# Varying a helical minibinder against a Vibrio RNase H domain protein

The starting design is a 90-residue minibinder that rests its third and fourth helices against an RNase H type-1 domain-containing protein from Vibrio. All structures and binding effects described here are computed, and none is measured.

Target sequence: MAVSHRNYYLAITNGSIVPVKTIDEAKLLAHGKPGGLTKGFDSYDDAVAAIPAIRAEIKRRLSKKKVKRNRRDKYQQKENFSHLKSFLPEYQSAKNKLVLTCYFGGKNADSTITGSDGKCEVVTLTTGATAKLKYLELAQAAIQYAENAINGGVDSVEVWGIDCSVLVTLNEWAPRYRERGWVNSFGKPVANREVIEPMLALYEKLGDKVKLNTGEQPVDNDAPF

Starting binder: SREDRYRAEMEKIIDAFFNGKISKAEFKRRMEAVIARARRANGDREAMSALEEFLNDFMDNIDNPEADMKELHIAAKEKLKEAIEILKNA

The two are predicted to dock like this:
């Protein structure tokens, strides 16, 4: 490709802005994706200054969509710079950010939490429990891991591999259950309250220091790209 | 109305489950499909959350070994109607 070499590129993929060093990397991330865009800049300051315009363009494209977003898309949105790893010098010092990846093993494999700190924890889930309860237990373990890391000096924790049902529970249903005295919409005791209630309390305590995501982490969270 | 059609469809799925015509897994799959169509047609987040909570809470009641299945059948239709009214008024 005959290219104009720039020092920085922003790639838009799935509504997220990802900084990269080369146009080939930017095109790899954006190519073939709905709403994918690439934009090159001569300096970091120019890239940062362009972000409001890029966000406006993303918003404009999203406003053309009917109201068809599923719950997973909502809970995967991370549209501020504090969520993206960057090769930029200012972001290389984010060594105090921990990324956790949850793997739900199902019936036939161990469930695990793997950290960007190189550790891997096997999580024992309740034998014979429903998948819903097991998802909650795995998430609870990940949030507890996050608390321990934050107490140990980590500035923030980003968690991937959380089931969509857990996100909806923590962000929407559990606060309503608490307001109603831990009864569900049928007037019955909330199922799995013993896991949900303490997990909600910890999740709210950690606040902005922990971010939960569905799916797999993008390919390289610490690389310049 | 469109919402009334969703309610009617979901009531048939509820009846099919309580009459033993479909499994719990098939029930959940069909209910989620109707909710997905409703979500695509309706952008009110809070109203859709109420309908989604209804399904979640209903599935939990099915798993409760102390549940009276006749009472749950009646309650499911009543609670579905309430959730659909929220969606209609959004």
């Amino acid at each position: 490709m005959a290219v104009s070499h720039r020092n920085y590129y922003l790639a838009i993929t799935n509504g997220s802005i990802v900084p990269v060093k080369t146009i080939d990397e930017a095109k790899l991330l954006a190519h073939g994706k709905p709403g994918g865009l690439t934009k090159g800049f001569d300096s970091y300051d120019d890239a940062v200054a362009a972000i409001p315009a890029i966000r406006a363009e993303i918003k404009r494209r999203l406003s053309k969509k009917k109201v068809k977003r599923n719950r997973r898309d909502k809970y995967q949105q991370k549209e501020n710079f504090s969520h993206l790893k960057s090769f930029l010098p200012e972001y290389q010092s984010a060594k105090n950010k921990l990324v956790l990846t949850c793997y739900f093993g199902g019936k036939n494999a161990d469930s695990t939490i793997t950290g960007s700190d190189g550790k891997c924890e096997v999580v024992t889930l309740t034998t014979g429990a429903t998948a819903k309860l097991k998802y909650l237990e795995l998430a609870q373990a990940a949030i507890q891991y996050a608390e321990n890391a934050i107490n140990g000096g980590v500035d923030s924790v980003e968690v991937w591999g959380i089931d969509c049902s857990v996100l909806v529970t923590l962000n929407e249903w559990a606060p309503r259950y608490r307001e109603r005295g831990w009864v569900n919409s049928f007037g019955k005791p909330v199922a799995n309250r013993e896991v949900i209630e303490p997990m909600l309390a910890l999740y709210e305590k950690l606040g902005d220091k922990v971010k939960l995501n569905t799916g797999e982490q993008p390919v390289d969270n610490d690389a310049p790209f | 109305s469109r919402e009334d059609r969703y309610r009617a469809e979901m009531e048939k799925i509820i009846d099919a489950f309580f009459n033993g015509k479909i499994s719990k897994a098939e029930f959940k799959r069909r209910m989620e499909a109707v909710i997905a169509r409703a979500r695509r047609a309706n952008g009110d987040r809070e109203a859709m959350s109420a309908l989604e909570e209804f399904l979640n809470d209903f599935m939990d009641n099915i798993d409760n070994p102390e549940a009276d299945m006749k009472e749950l059948h009646i309650a499911a239709k009543e609670k579905l109607k309430e959730a659909i009214e929220i969606l209609k008024n959004a």

Helix 3 supplies the polar contacts. Binder R45 and S49 engage target E172, with S49 also reaching R176. Binder E53 pairs with target R176 and R180, while binder N56 and D60 share target K132. Binder D57 hydrogen-bonds to target Y177 and S185. Next to S185 in a target loop lies F186, surrounded by binder F54, D57 and F58 from helix 3 and L72, A75 and K79 from helix 4.

Each candidate is built from, and compared with, the best design so far, called the incumbent.

## G43->W and D63->T

With G43->W in a binder loop and D63->T in helix 3, predicted binding is reduced. Position 43 makes no lasting target contact with either residue, and T63 loses the aspartate's faint contact with target T130. These small differences do not explain the result, and the starting design stays.

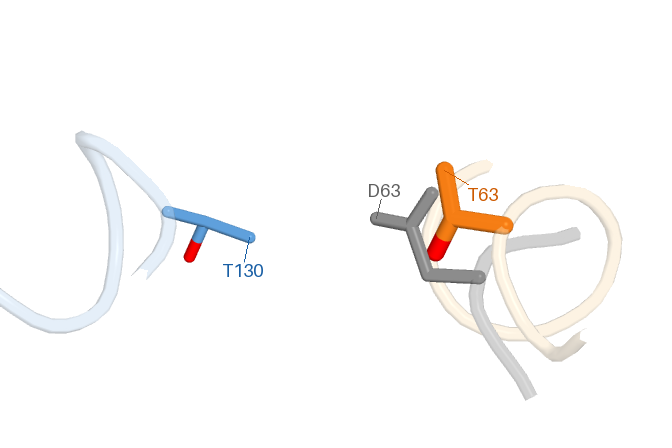
D63->T near target T130, with the old side chain gray, the new one orange and the target residue blue. Here and below, any dashes link polar atoms that lie close in one sampled model; the description keeps to bonds found in a majority of the models.

## E52->Q and L72->A

Pairing E52->Q in helix 3 with L72->A in helix 4 is strongly disfavored by the calculation, which finds no reliable binding arrangement. In the incumbent, E52 only grazes target W173, whereas L72 lies against target F186. Shortening the leucine may open the pocket around that ring, although the two mutations are not separated.

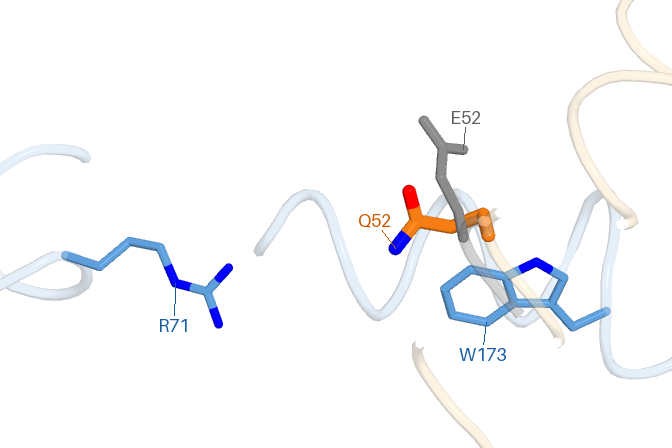
E52->Q with target R71 and W173.

## K79->R

K79->R in helix 4 leaves predicted binding essentially unchanged. Both side chains lean on target F186, probably through the aliphatic stretch that precedes the charge in each. The incumbent keeps lysine.

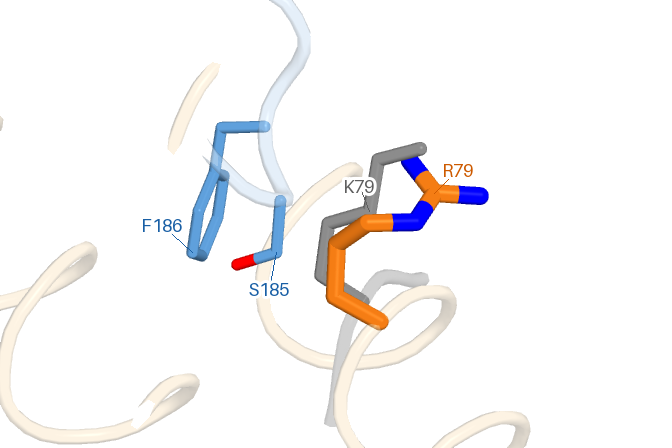
K79->R beside target S185 and F186.

## D57->S

D57->S in helix 3 greatly reduces predicted binding. The aspartate hydrogen-bonds to target Y177 and to both the side chain and backbone of S185, while touching N184 and F186. The candidate cannot be placed with confidence, plausibly because one short hydroxyl cannot replace a carboxylate that accepts several hydrogen bonds at once.

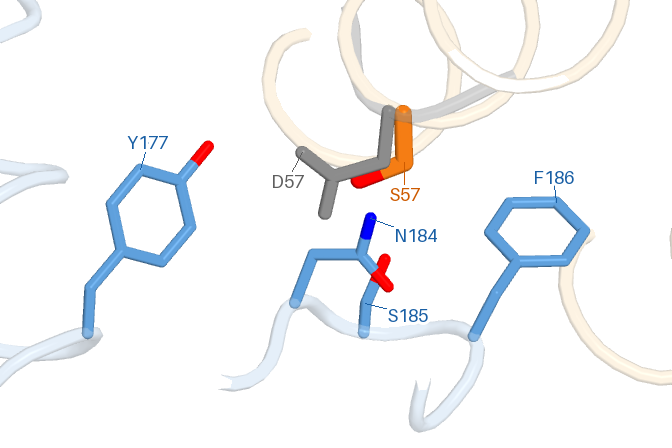
D57->S laid onto the incumbent's pose, with target Y177, N184, S185 and F186.

## N56->I

For N56->I in helix 3, the calculation shows no clear preference. Isoleucine stays against target W173 but gives up the hydrogen bonds to K132 and Y177. Elsewhere, binder E53 gains contact with target S185, and binder S49 loses its bond to target E172. The amide's hydrogen bonds appear dispensable here, though N56 is retained.

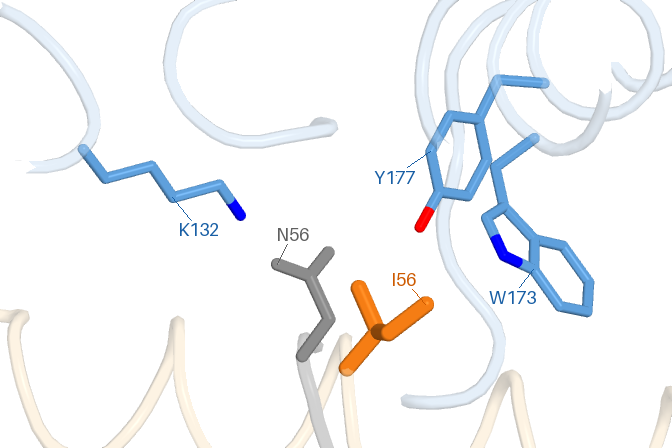
N56->I among target K132, W173 and Y177.

## A76->L

A76->L in helix 4 is disfavored by the calculation. Alanine just reaches target F186, yet the larger leucine makes no persistent target contact, and a new backbone hydrogen bond from binder S49 to target W173 does not compensate. The added bulk may disturb how the helices settle. Alanine stays.

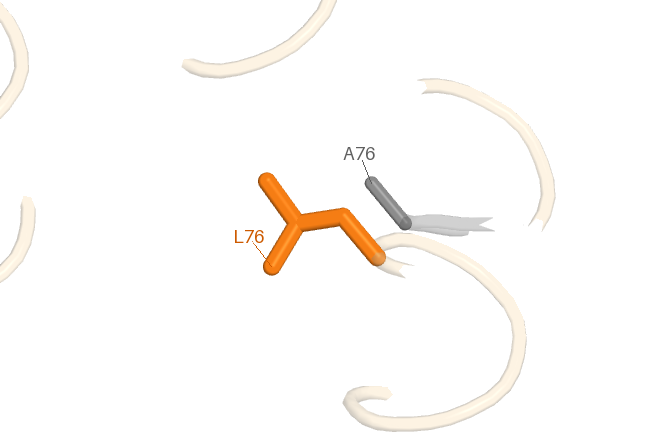
A76->L, with the incumbent laid onto the candidate's pose and no target residue near enough to draw.

## D57->Y and N61->E

Combining D57->Y and N61->E in helix 3 sharply reduces predicted binding, and no dependable complex emerges. Tyrosine is probably too large for the aspartate's place between target Y177 and S185. Binder N61 has only glancing contacts with target N184, F186 and K188, so position 57 is the likelier cause, although the glutamate may contribute.

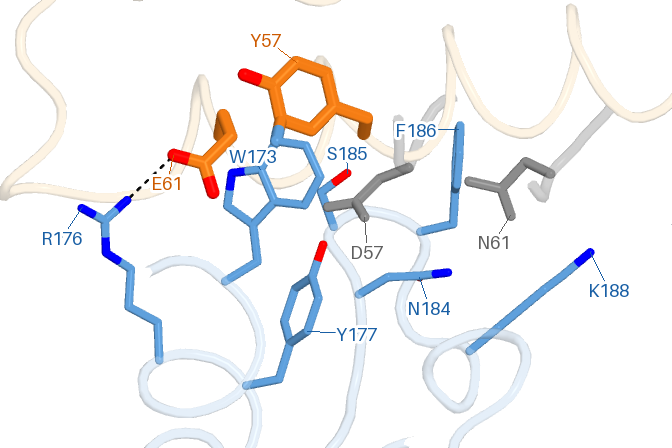
D57->Y and N61->E with target residues including Y177, N184, S185, F186 and K188.

## F54->W

F54->W in helix 3 is favored by the calculation, and this candidate becomes the incumbent. Both aromatic residues contact target F186, but the broader indole may cover it more fully. The backbone of binder S49 also gains a hydrogen bond to target R176, so part of the benefit could come from how the helix sits.

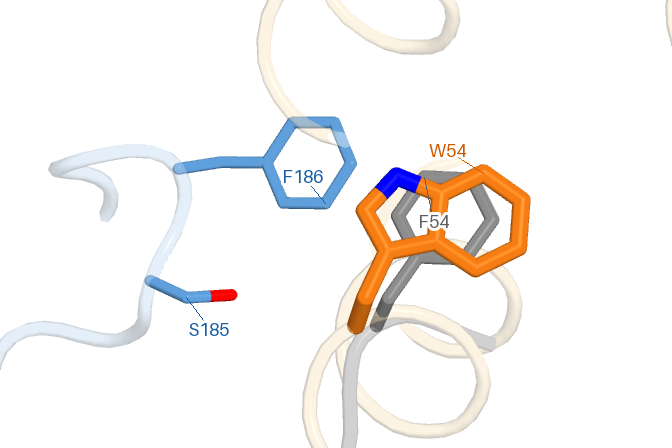
F54->W beside target S185 and F186.

## W54->Q and D60->W

With W54->Q and D60->W, both in helix 3, predicted binding is greatly reduced, and the binder's placement becomes uncertain. One mutation takes an aromatic partner from target F186. The other removes a carboxylate that pairs with target K132 and rests on A191. Either loss could be responsible, and neither mutation is kept.

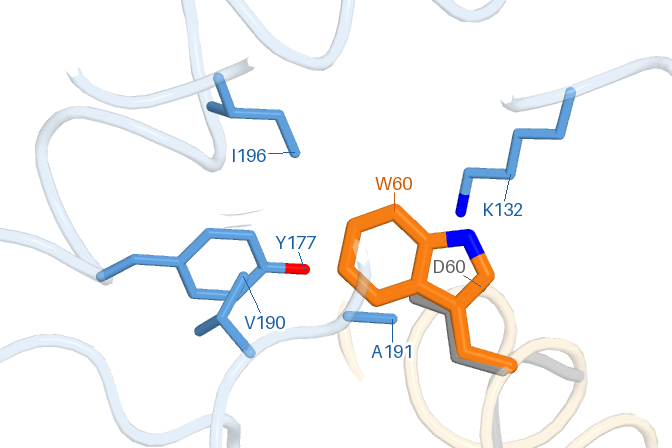
D60->W laid onto the incumbent's pose, with target K132, Y177, V190, A191 and I196.

## A50->Y

A50->Y in helix 3 improves predicted binding and joins W54 in the incumbent. Alanine scarcely reaches target R176, while tyrosine lies against it. An aromatic ring suits arginine's flat, positively charged end, and probably adds contact surface at a residue that binder S49 and E53 already engage.

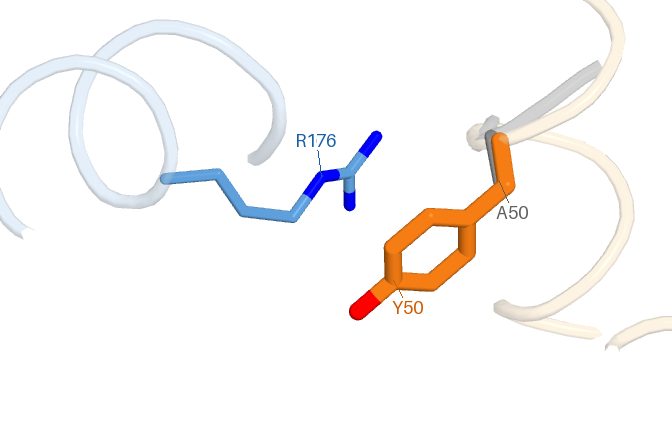
A50->Y beside target R176, with the earlier binder laid onto the candidate's pose.

## W54->I

The calculation disfavors W54->I. Isoleucine still touches target F186, and binder K79 gains a hydrogen bond to the backbone of target S185. Hydrophobic character alone thus seems insufficient to match tryptophan, whose broad face may fit the target ring better than a compact, branched chain. W54 remains.

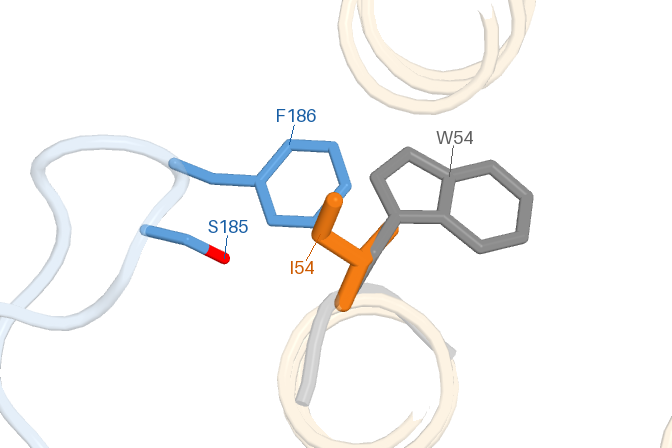
W54->I with target S185 and F186.

## D57->L

D57->L is strongly disfavored by the calculation and yields no trustworthy bound structure. Leucine branches much as aspartate does, but its side chain cannot hydrogen-bond to target Y177 or S185. Taken with the serine and tyrosine candidates, this suggests that the site needs both the size and the polarity of aspartate.

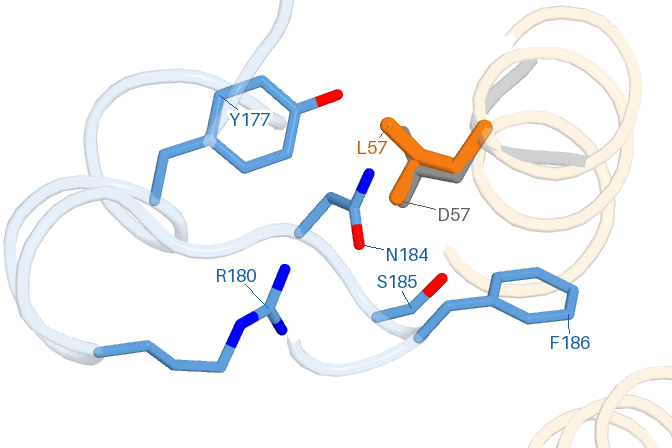
D57->L laid onto the incumbent's pose, with target Y177, R180, N184, S185 and F186.

## R39->W and N56->F

Predicted binding is much reduced when R39->W in helix 2 accompanies N56->F. Position 39 has no stable target contact before or after. F56 presses against target K132 and W173 without asparagine's hydrogen bonds, the binder shifts, and its D60 leaves target A191. Since isoleucine is tolerated at 56, ring bulk is a likelier problem than lost polarity, but an effect of W39 cannot be excluded. Both mutations are dropped.

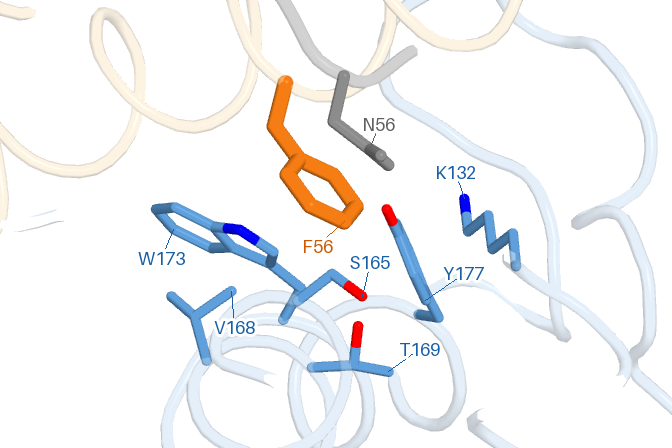
N56->F with target residues including K132, V168, W173 and Y177.

## F58->L and N61->L

Together, F58->L and N61->L in helix 3 improve predicted binding, and both pass into the incumbent. L58 preserves the contact with target F186. L61 turns a marginal contact into packing against target F186 and K188, plausibly extending the nonpolar pocket toward the lysine's carbon chain. Neither mutation is tested alone, so the credit belongs to the pair.

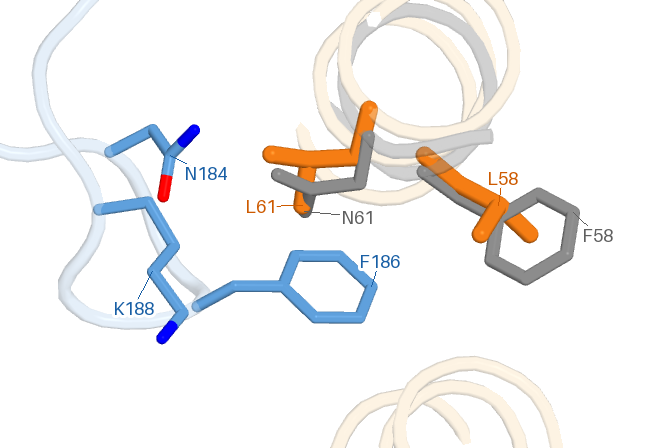
F58->L and N61->L with target N184, F186 and K188.

## A75->N

After A75->N in helix 4, predicted binding is about the same. Asparagine touches target F186 as alanine does, suggesting that this side of the pocket accepts a somewhat larger, polar residue. The incumbent keeps A75.

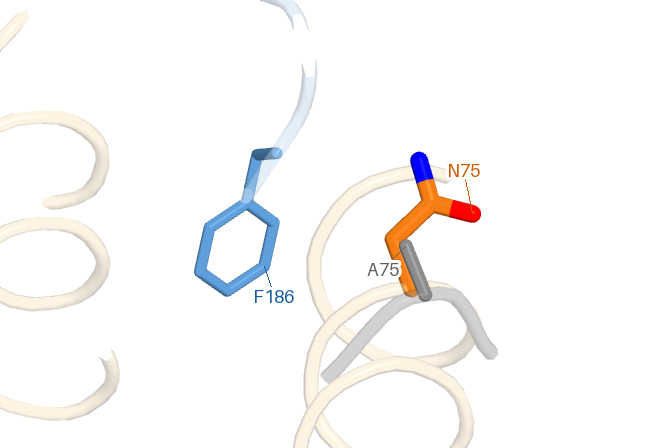
A75->N beside target F186.

## R45->T

R45->T in helix 3 is neither favored nor disfavored. The salt bridge to target E172 disappears, and threonine makes no lasting contact in its place. Meanwhile, binder R39 bonds to the backbone of target R71, and binder E52 pairs with target R72. These gains may offset the loss, or the original bridge may contribute little. R45 stays.

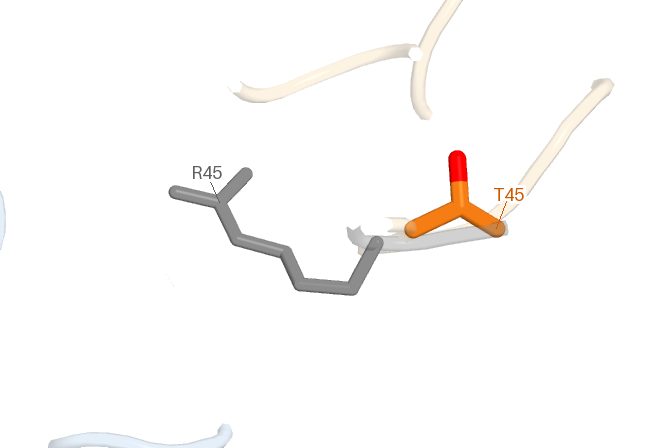
R45->T, with the incumbent laid onto the candidate's pose and no target residue within drawing range.

## S49->N

S49->N in helix 3 leaves predicted binding effectively unchanged. Serine touches target E172, hydrogen-bonds to R176, and uses its backbone to bond to W173 and R176. Asparagine's side chain bonds to all three, though the backbone bond to R176 is absent. A close approach of like charges, binder E52 and target E172, also disappears. These contacts do not explain the lack of a gain, and S49 is retained.

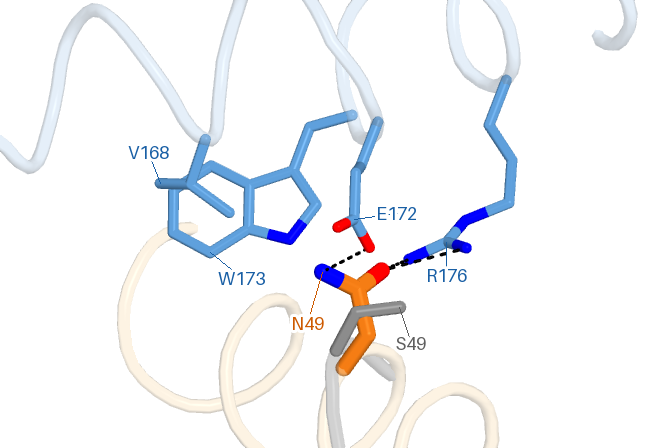
S49->N with target V168, E172, W173 and R176.

## The design with A50->Y, F54->W, F58->L and N61->L

The best design overall carries these four mutations, all in helix 3. The calculation strongly favors it over the start and models its interface with confidence.

Final binder: SREDRYRAEMEKIIDAFFNGKISKAEFKRRMEAVIARARRANGDREAMSYLEEWLNDLMDLIDNPEADMKELHIAAKEKLKEAIEILKNA

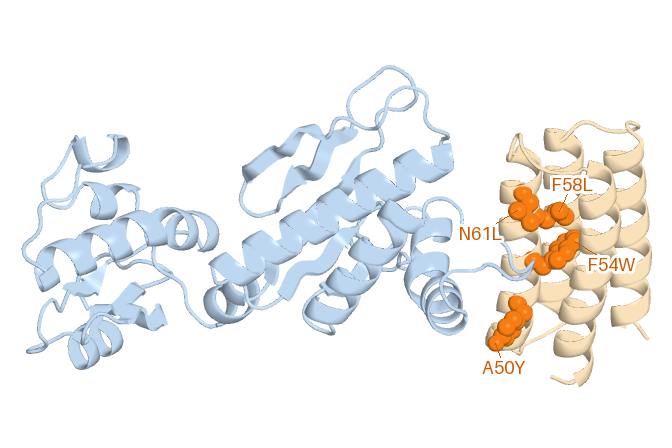
The whole final complex, with the target pale blue, the binder pale orange and the side chains that differ from the start as orange spheres.

## What this target wants from a binder

The predictions favor a largely nonpolar pocket around target F186, beside a closely fitted polar anchor. The anchor is binder D57, which links target Y177 and S185. For the pocket, they favor tryptophan at binder position 54 over phenylalanine or isoleucine, together with the leucine pair at 58 and 61. L72 is worth preserving, although it is changed only alongside another mutation.

Along the target's helical surface, the favored design sets aromatic Y50 against target R176. It also keeps acidic E53 opposite target R176 and R180, and D60 opposite target K132, though neither acid is tested on its own. There is more latitude at binder positions 45, 49, 56, 75 and 79, where threonine, asparagine, isoleucine, asparagine and arginine, respectively, each leave predicted binding about the same.

The predictions argue against replacing D57, shrinking W54 or putting leucine at 76. With less certainty, because the evidence comes from paired mutations, they also discourage large aromatic side chains at 56 and 60.